Interviewer: The binder covers a mostly helical surface of an SCP2 sterol-binding domain-containing protein from Hyphomicrobiales, where hydrophobic side chains lie among lysines and arginines.

The target sequence is: MLEALPDIINHREGLVRRGQYVSLRFLVEIGEHAFLIDIDKGRVASVQKGPFVMPSWTFALRAASDSWARFFEAVPAPGYHDLFALLKSRHLKIEGNLHPFMANLRYFKEIFSAVREEVNT

The starting minibinder, 80 residues long, is: NYLNMSSKEAASVRRGMANLILTMDKEDTEDILDNPIDLQEFVIASSGIKFDAEKEPELLKKFKKLFKEALEEAEERLSQ

Computed backbone of the complex, before any changes:
Amino acid sequence: MLEALPDIINHREGLVRRGQYVSLRFLVEIGEHAFLIDIDKGRVASVQKGPFVMPSWTFALRAASDSWARFFEAVPAPGYHDLFALLKSRHLKIEGNLHPFMANLRYFKEIFSAVREEVNT
Amino acid sequence: NYLNMSSKEAASVRRGMANLILTMDKEDTEDILDNPIDLQEFVIASSGIKFDAEKEPELLKKFKKLFKEALEEAEERLSQ
């Protein structure tokens, strides 16, 4: 799923342009699995699956596998329909330097929406 | 203790909020104003201040006031 991010995201020129000032690494934790995602000027440069040795990242998005599975359904239930719904329900924890996440919130929301679209086609 | 912020500390927090608001889409900033958990995370993002919006309603009220002021500051700066 997340390992396909370069193929899902990098051809979506409007989305890439929205993230043109985003160059950072962030972590996505899905239950016991973790992924480091490198963004370079809005393009996904790499996705690395854990385990890691002494990793670093700007911010992390952490939730259980079941929470992400419900979030990625084609028509997710209320409470699972976007990142802030997961946050409000306490299924998602956001950690680290949240400034670039908030400053580019629409970009990150659209990344996850693109993944949802792809996994349901 | 963020309930007792000086006027200088409050102004610094408000300015940090406005700086972050200027980088965000308006739709997202409007959603934050009426959502306590969203505001909690925004305050962390803009200032590094951690609080629990559910357990600390007096701090939530104070940060909501600062956020409204920061929205006004950001709008003034966009018009210049």

What are the comparisons based on?

Designer: Structures and outcomes alike are computed rather than measured, so every statement about binding reflects how a predicted interface is rated. Each design edits the running best, initially the starting sequence, and is compared with it.

Interviewer: The binder's Met24, in the loop after helix 1, rests against the target's Met102. What does Met24Ala do?

Designer: Predicted binding is much weaker, and the binder cannot be placed reliably. Alanine probably leaves a gap where the long methionine meets the target.

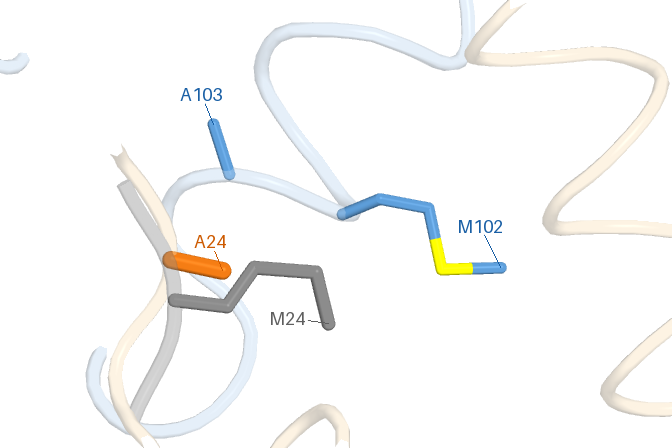
Met24Ala is laid onto the earlier pose near target Met102 and Ala103, with the old side chain gray, the new one orange and target residues blue. Here and below, any dashes link polar atoms that lie close in one sampled model; the description keeps to bonds found in a majority of the models.

Interviewer: Asp28, in binder helix 2, touches the target's Leu105 and forms salt bridges with its Arg106 and Lys109. What about Asp28Gly?

Designer: It greatly weakens predicted binding, leaving no trustworthy model of the complex. Glycine cannot form those salt bridges, and its flexibility may also loosen the helix.

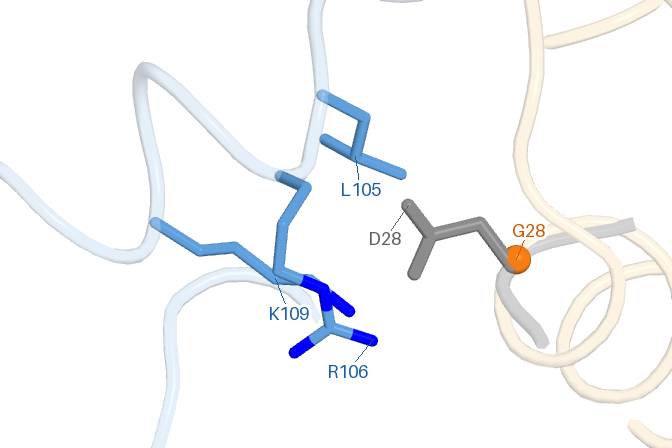
Asp28Gly is laid onto the earlier pose beside target Leu105, Arg106 and Lys109.

Interviewer: Asp25Tyr replaces a binder loop residue that pairs with the target's Arg18. How does it fare?

Designer: Predicted binding is weaker. The tyrosine's contacts are uncertain, but losing a negative charge beside arginine is a plausible cost.

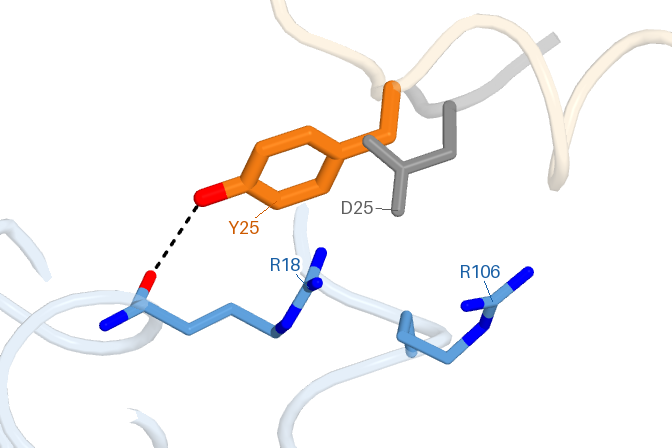
Asp25Tyr is shown with target Arg18 and Arg106.

Interviewer: Phe42, in binder helix 3, only grazes the target's Met102. What happens with Phe42Ile?

Designer: The design has far weaker predicted binding and no dependable placement. So slight a contact doesn't explain that. The ring may support the binder's own fold in a way that the smaller isoleucine cannot.

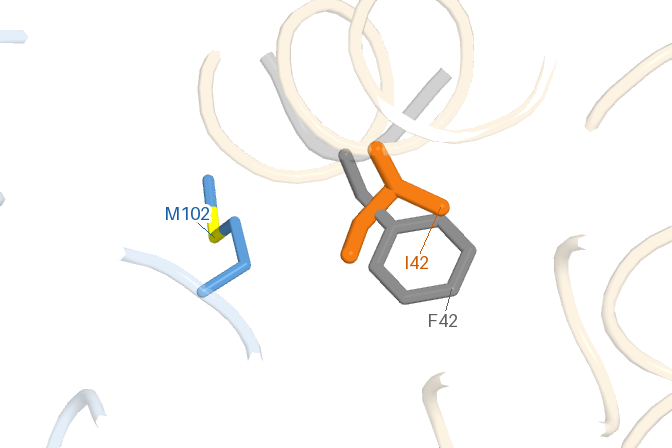
Phe42Ile is laid onto the earlier pose next to target Met102.

Interviewer: In the same helix, Ile37 lies against the target's Leu87 and Lys88. What comes of Ile37Arg?

Designer: Weaker predicted binding, with an arrangement too uncertain to read contacts from. The edit brings positive charge near the target's Lys88 and Arg90, so repulsion is a likely reason.

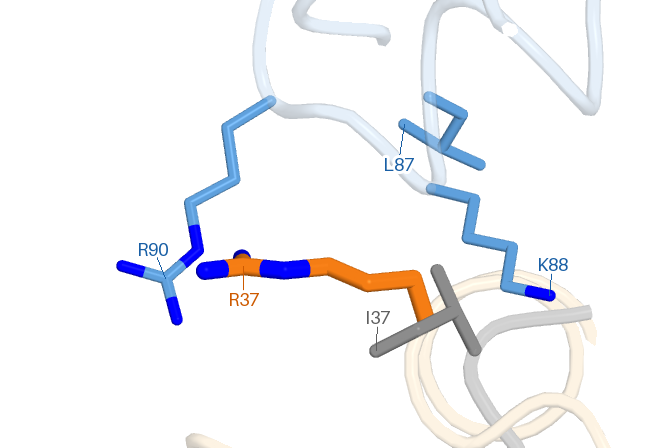
Ile37Arg is shown with target Leu87, Lys88 and Arg90.

Interviewer: Asp28Tyr returns to the binder aspartate that bridges to the target's Arg106 and Lys109. How does a ring do there?

Designer: Predicted binding is much weaker, and no convincing complex emerges. Since both tiny glycine and bulky tyrosine do badly, I infer that the site favors a compact, negatively charged side chain.

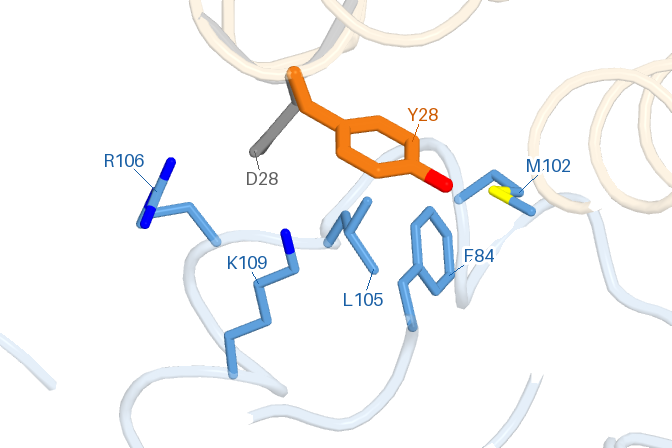
Asp28Tyr is laid onto the earlier pose among target Phe84, Met102, Leu105, Arg106 and Lys109.

Interviewer: Ile44, in binder helix 3, contacts the target's Leu98. What is the result of Ile44Gln?

Designer: Predicted binding is stronger, and this becomes the running best. Glutamine still contacts Leu98, so the contacts don't explain the gain. Perhaps its polar tip suits a partly exposed position while its carbon stem covers the leucine.

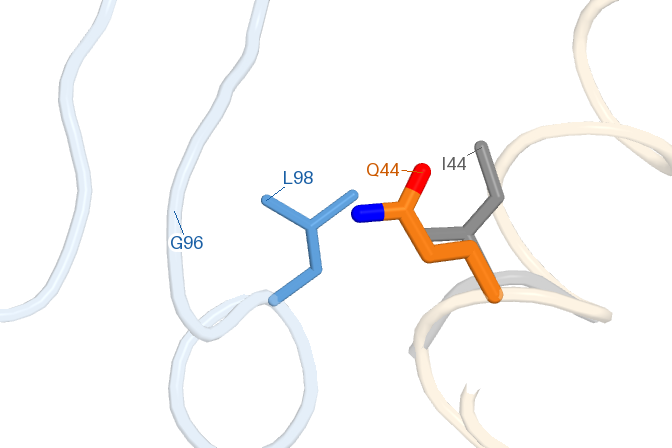
Ile44Gln is shown with target Gly96 and Leu98.

Interviewer: Leu20, in binder helix 1, nestles against the target's His99, Met102 and Ala103. With Gln44 in place, what does Leu20Ile do?

Designer: It makes predicted binding far weaker, and the binder's position becomes uncertain. The two side chains are isomers, so shape is the likely issue. Isoleucine branches closer to the backbone, which may spoil the fit and is less favorable in a helix.

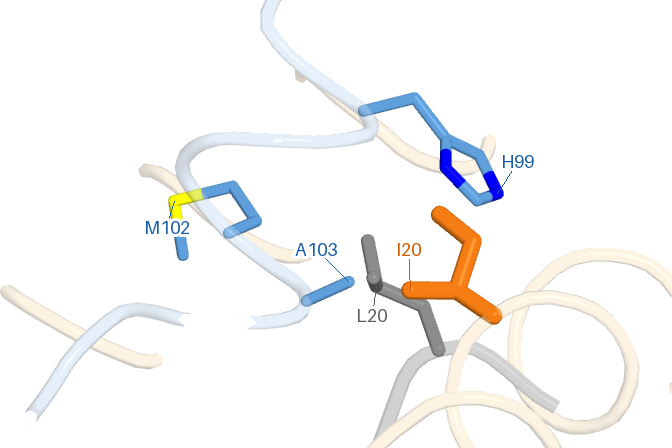
Leu20Ile is shown with target His99, Met102 and Ala103.

Interviewer: In the running best, the binder's Asp25 forms salt bridges with both Arg18 and Arg106 of the target, and leans on the latter. And Asp25Ser?

Designer: Predicted binding is much weaker, with no reliable pose to inspect. Serine is small and polar but, like tyrosine, uncharged, which suggests that this loop position needs the charge.

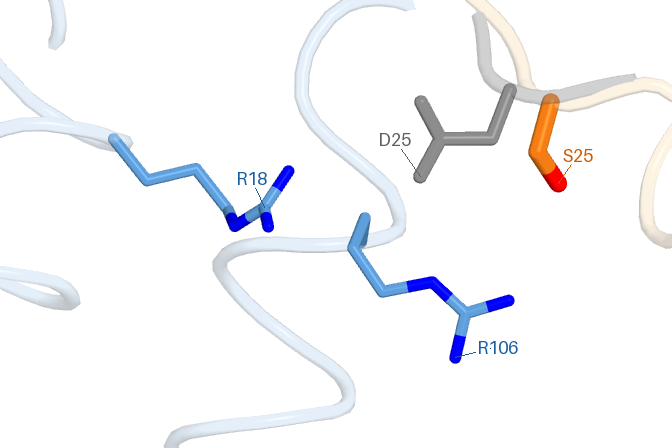
Asp25Ser is laid onto the earlier pose near target Arg18 and Arg106.

Interviewer: Asp38, in binder helix 3, touches the target's Phe84 and Lys88 and makes a salt bridge with that lysine. How does Asp38Tyr compare?

Designer: It strengthens predicted binding and is carried forward. Tyrosine lies against Phe84 and hydrogen-bonds to its backbone. The salt bridge goes, as does the contact between binder Met24 and target Met102, so covering Phe84 with a larger side chain may outweigh both.

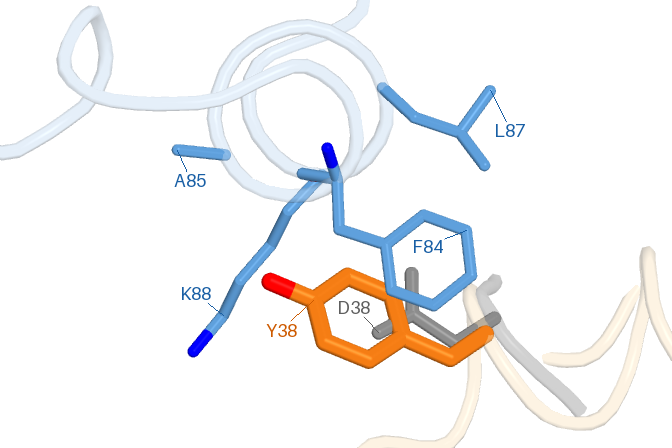
Asp38Tyr is shown with target Phe84, Ala85, Leu87 and Lys88.

Interviewer: The binder's Asn35, in the loop before helix 3, hydrogen-bonds to the target's Lys88. What follows from Asn35Ser?

Designer: Predicted binding comes out weaker. Serine only brushes Lys88, probably because it is too short to keep the hydrogen bond.

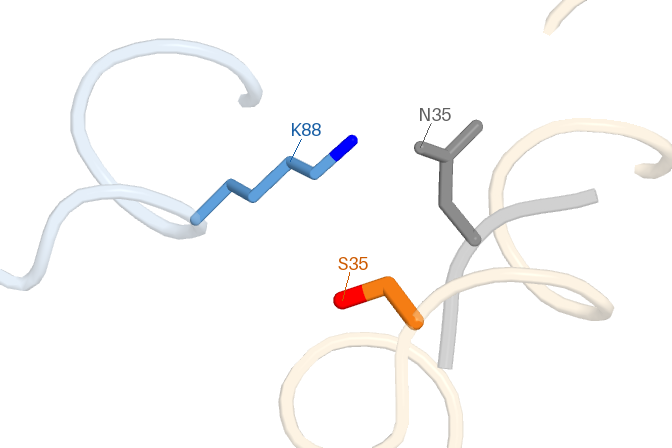
Asn35Ser is shown with target Lys88.

Interviewer: The binder's Met24 now makes just glancing contact with the target's Met102 and Leu105. What about Met24Ile?

Designer: That gives weaker predicted binding. Yet isoleucine sits against Met102, and the binder's Ile32 and Glu41 gain contacts with the target's Phe84 and Leu98, respectively. A salt bridge between binder Glu27 and target Arg106 disappears, which may contribute. Taken with the alanine design, this suggests that the loop benefits from methionine's length and flexibility.

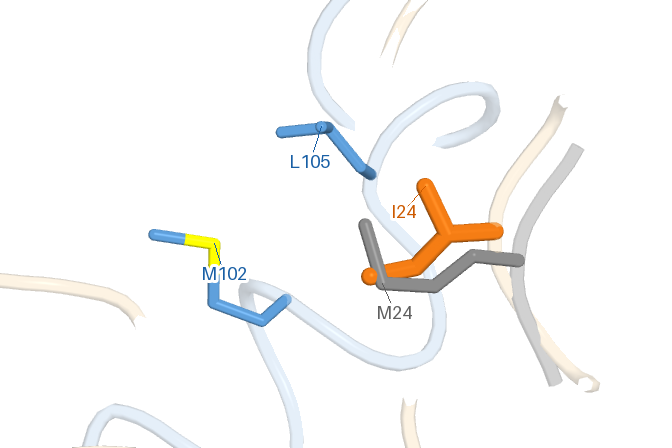
Met24Ile is shown with target Met102 and Leu105.

Interviewer: Glu41, in binder helix 3, lies against the target's Leu87 and Ile94. Where does Glu41Ile lead?

Designer: To stronger predicted binding and a new running best. Isoleucine keeps both contacts and reaches the target's Met102, which the binder's Met24 and Phe42 now also press against. A nonpolar side chain probably suits this patch because a carboxylate is costly to pull out of water without a charged partner.

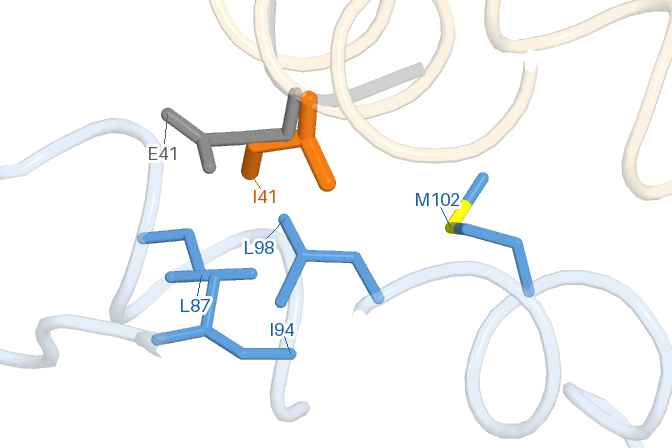
Glu41Ile is shown with target Leu87, Ile94, Leu98 and Met102.

Interviewer: At this point the binder's Tyr38 rests on the target's Phe84, without the backbone hydrogen bond. What does Tyr38Leu do?

Designer: Predicted binding is stronger, so leucine replaces tyrosine in the running best. It touches the target's Phe84 and Lys88. The binder's Asp31 gains contacts with both, and its Asp28 with Phe84, although binder Asp25 loses its bridge to target Arg18 and binder Ile41 leaves target Met102. The smaller leucine may let helix 2 settle closer around Phe84.

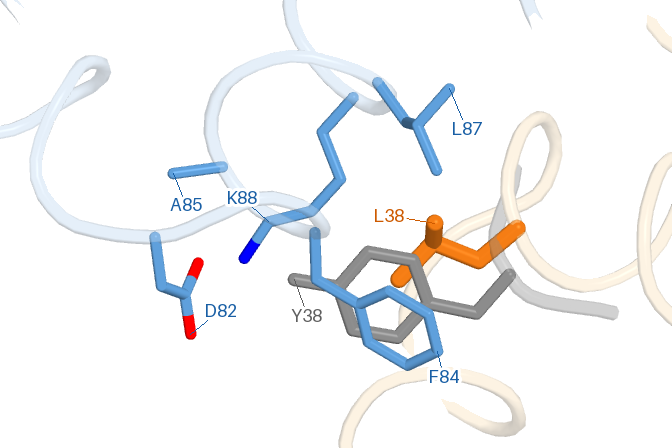
Tyr38Leu is shown with target Asp82, Phe84, Ala85, Leu87 and Lys88.

Interviewer: Leu38His changes that same binder residue, now against the target's Phe84 and Lys88. How does it turn out?

Designer: With histidine, predicted binding is weaker. It touches Phe84 and hydrogen-bonds to its backbone, but loses Lys88. The binder's Asp28 and Asp31 also come away from Phe84, and its Met24 from target Met102. Close nonpolar packing seems to matter more here than the hydrogen bond.

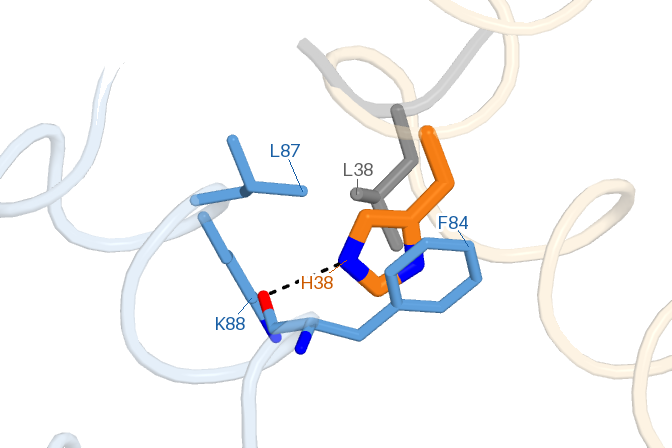
Leu38His is shown with target Phe84, Leu87 and Lys88.

Interviewer: The binder's Ile37 now lies against the target's Arg90. What is the effect of Ile37Asp?

Designer: Predicted binding is about the same, so isoleucine stays. Aspartate forms a salt bridge with Arg90, while binder Leu20 loses contact with target His99. The new charge pair may simply offset lost packing. Tolerating aspartate but not arginine fits the positive surroundings, though those edits are made in different backgrounds.

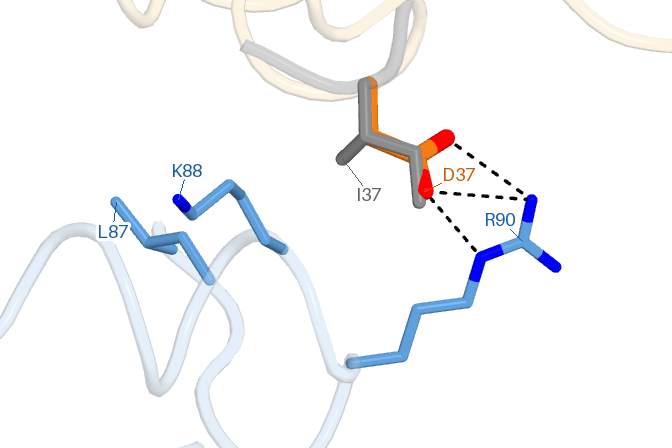
Ile37Asp is shown with target Leu87, Lys88 and Arg90.

Interviewer: Which design ranks best overall?

Designer: The one carrying Asp38Leu, Glu41Ile and Ile44Gln relative to the start, all in helix 3. Its predicted binding is far stronger than the starting design's, and its interface is modelled with confidence.

Its sequence is: NYLNMSSKEAASVRRGMANLILTMDKEDTEDILDNPILLQIFVQASSGIKFDAEKEPELLKKFKKLFKEALEEAEERLSQ

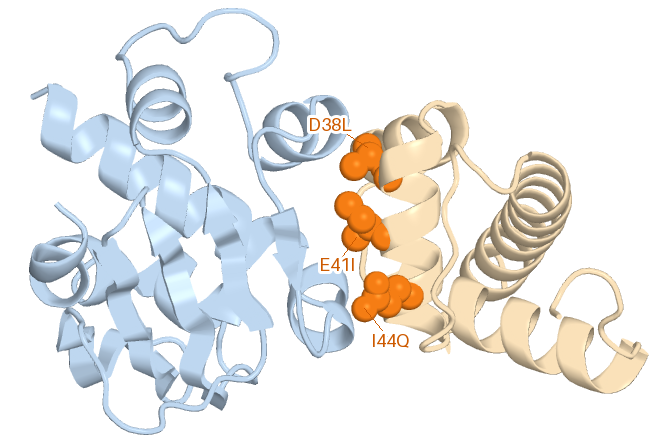
The whole final complex is shown with the target pale blue, the binder pale orange and the side chains that differ from the start as orange spheres.

Interviewer: So what does this target want from a binder?

Designer: The predictions favor a well-fitted hydrophobic center with acidic and polar residues around it. In the center, binder Leu38 covers target Phe84, Ile41 meets the target's Leu87 and Ile94, and the binder's Leu20, Met24 and Phe42 gather around target Met102. Shape appears to count as much as hydrophobicity, since isoleucine weakens predicted binding at each of those last three positions.

Around that center, they favor the binder's Asp25 and Asp28 facing the target's Arg106 and Lys109, its Asn35 within reach of target Lys88, and its Gln44 beside target Leu98. Binder position 37 accepts either isoleucine or aspartate.

On the binder, the predictions argue against removing the charge at 25 or 28, shortening 24 or 35, putting arginine at 37, or leaving acids at 38 and 41. An added hydrogen bond or salt bridge is best weighed against the packing it displaces.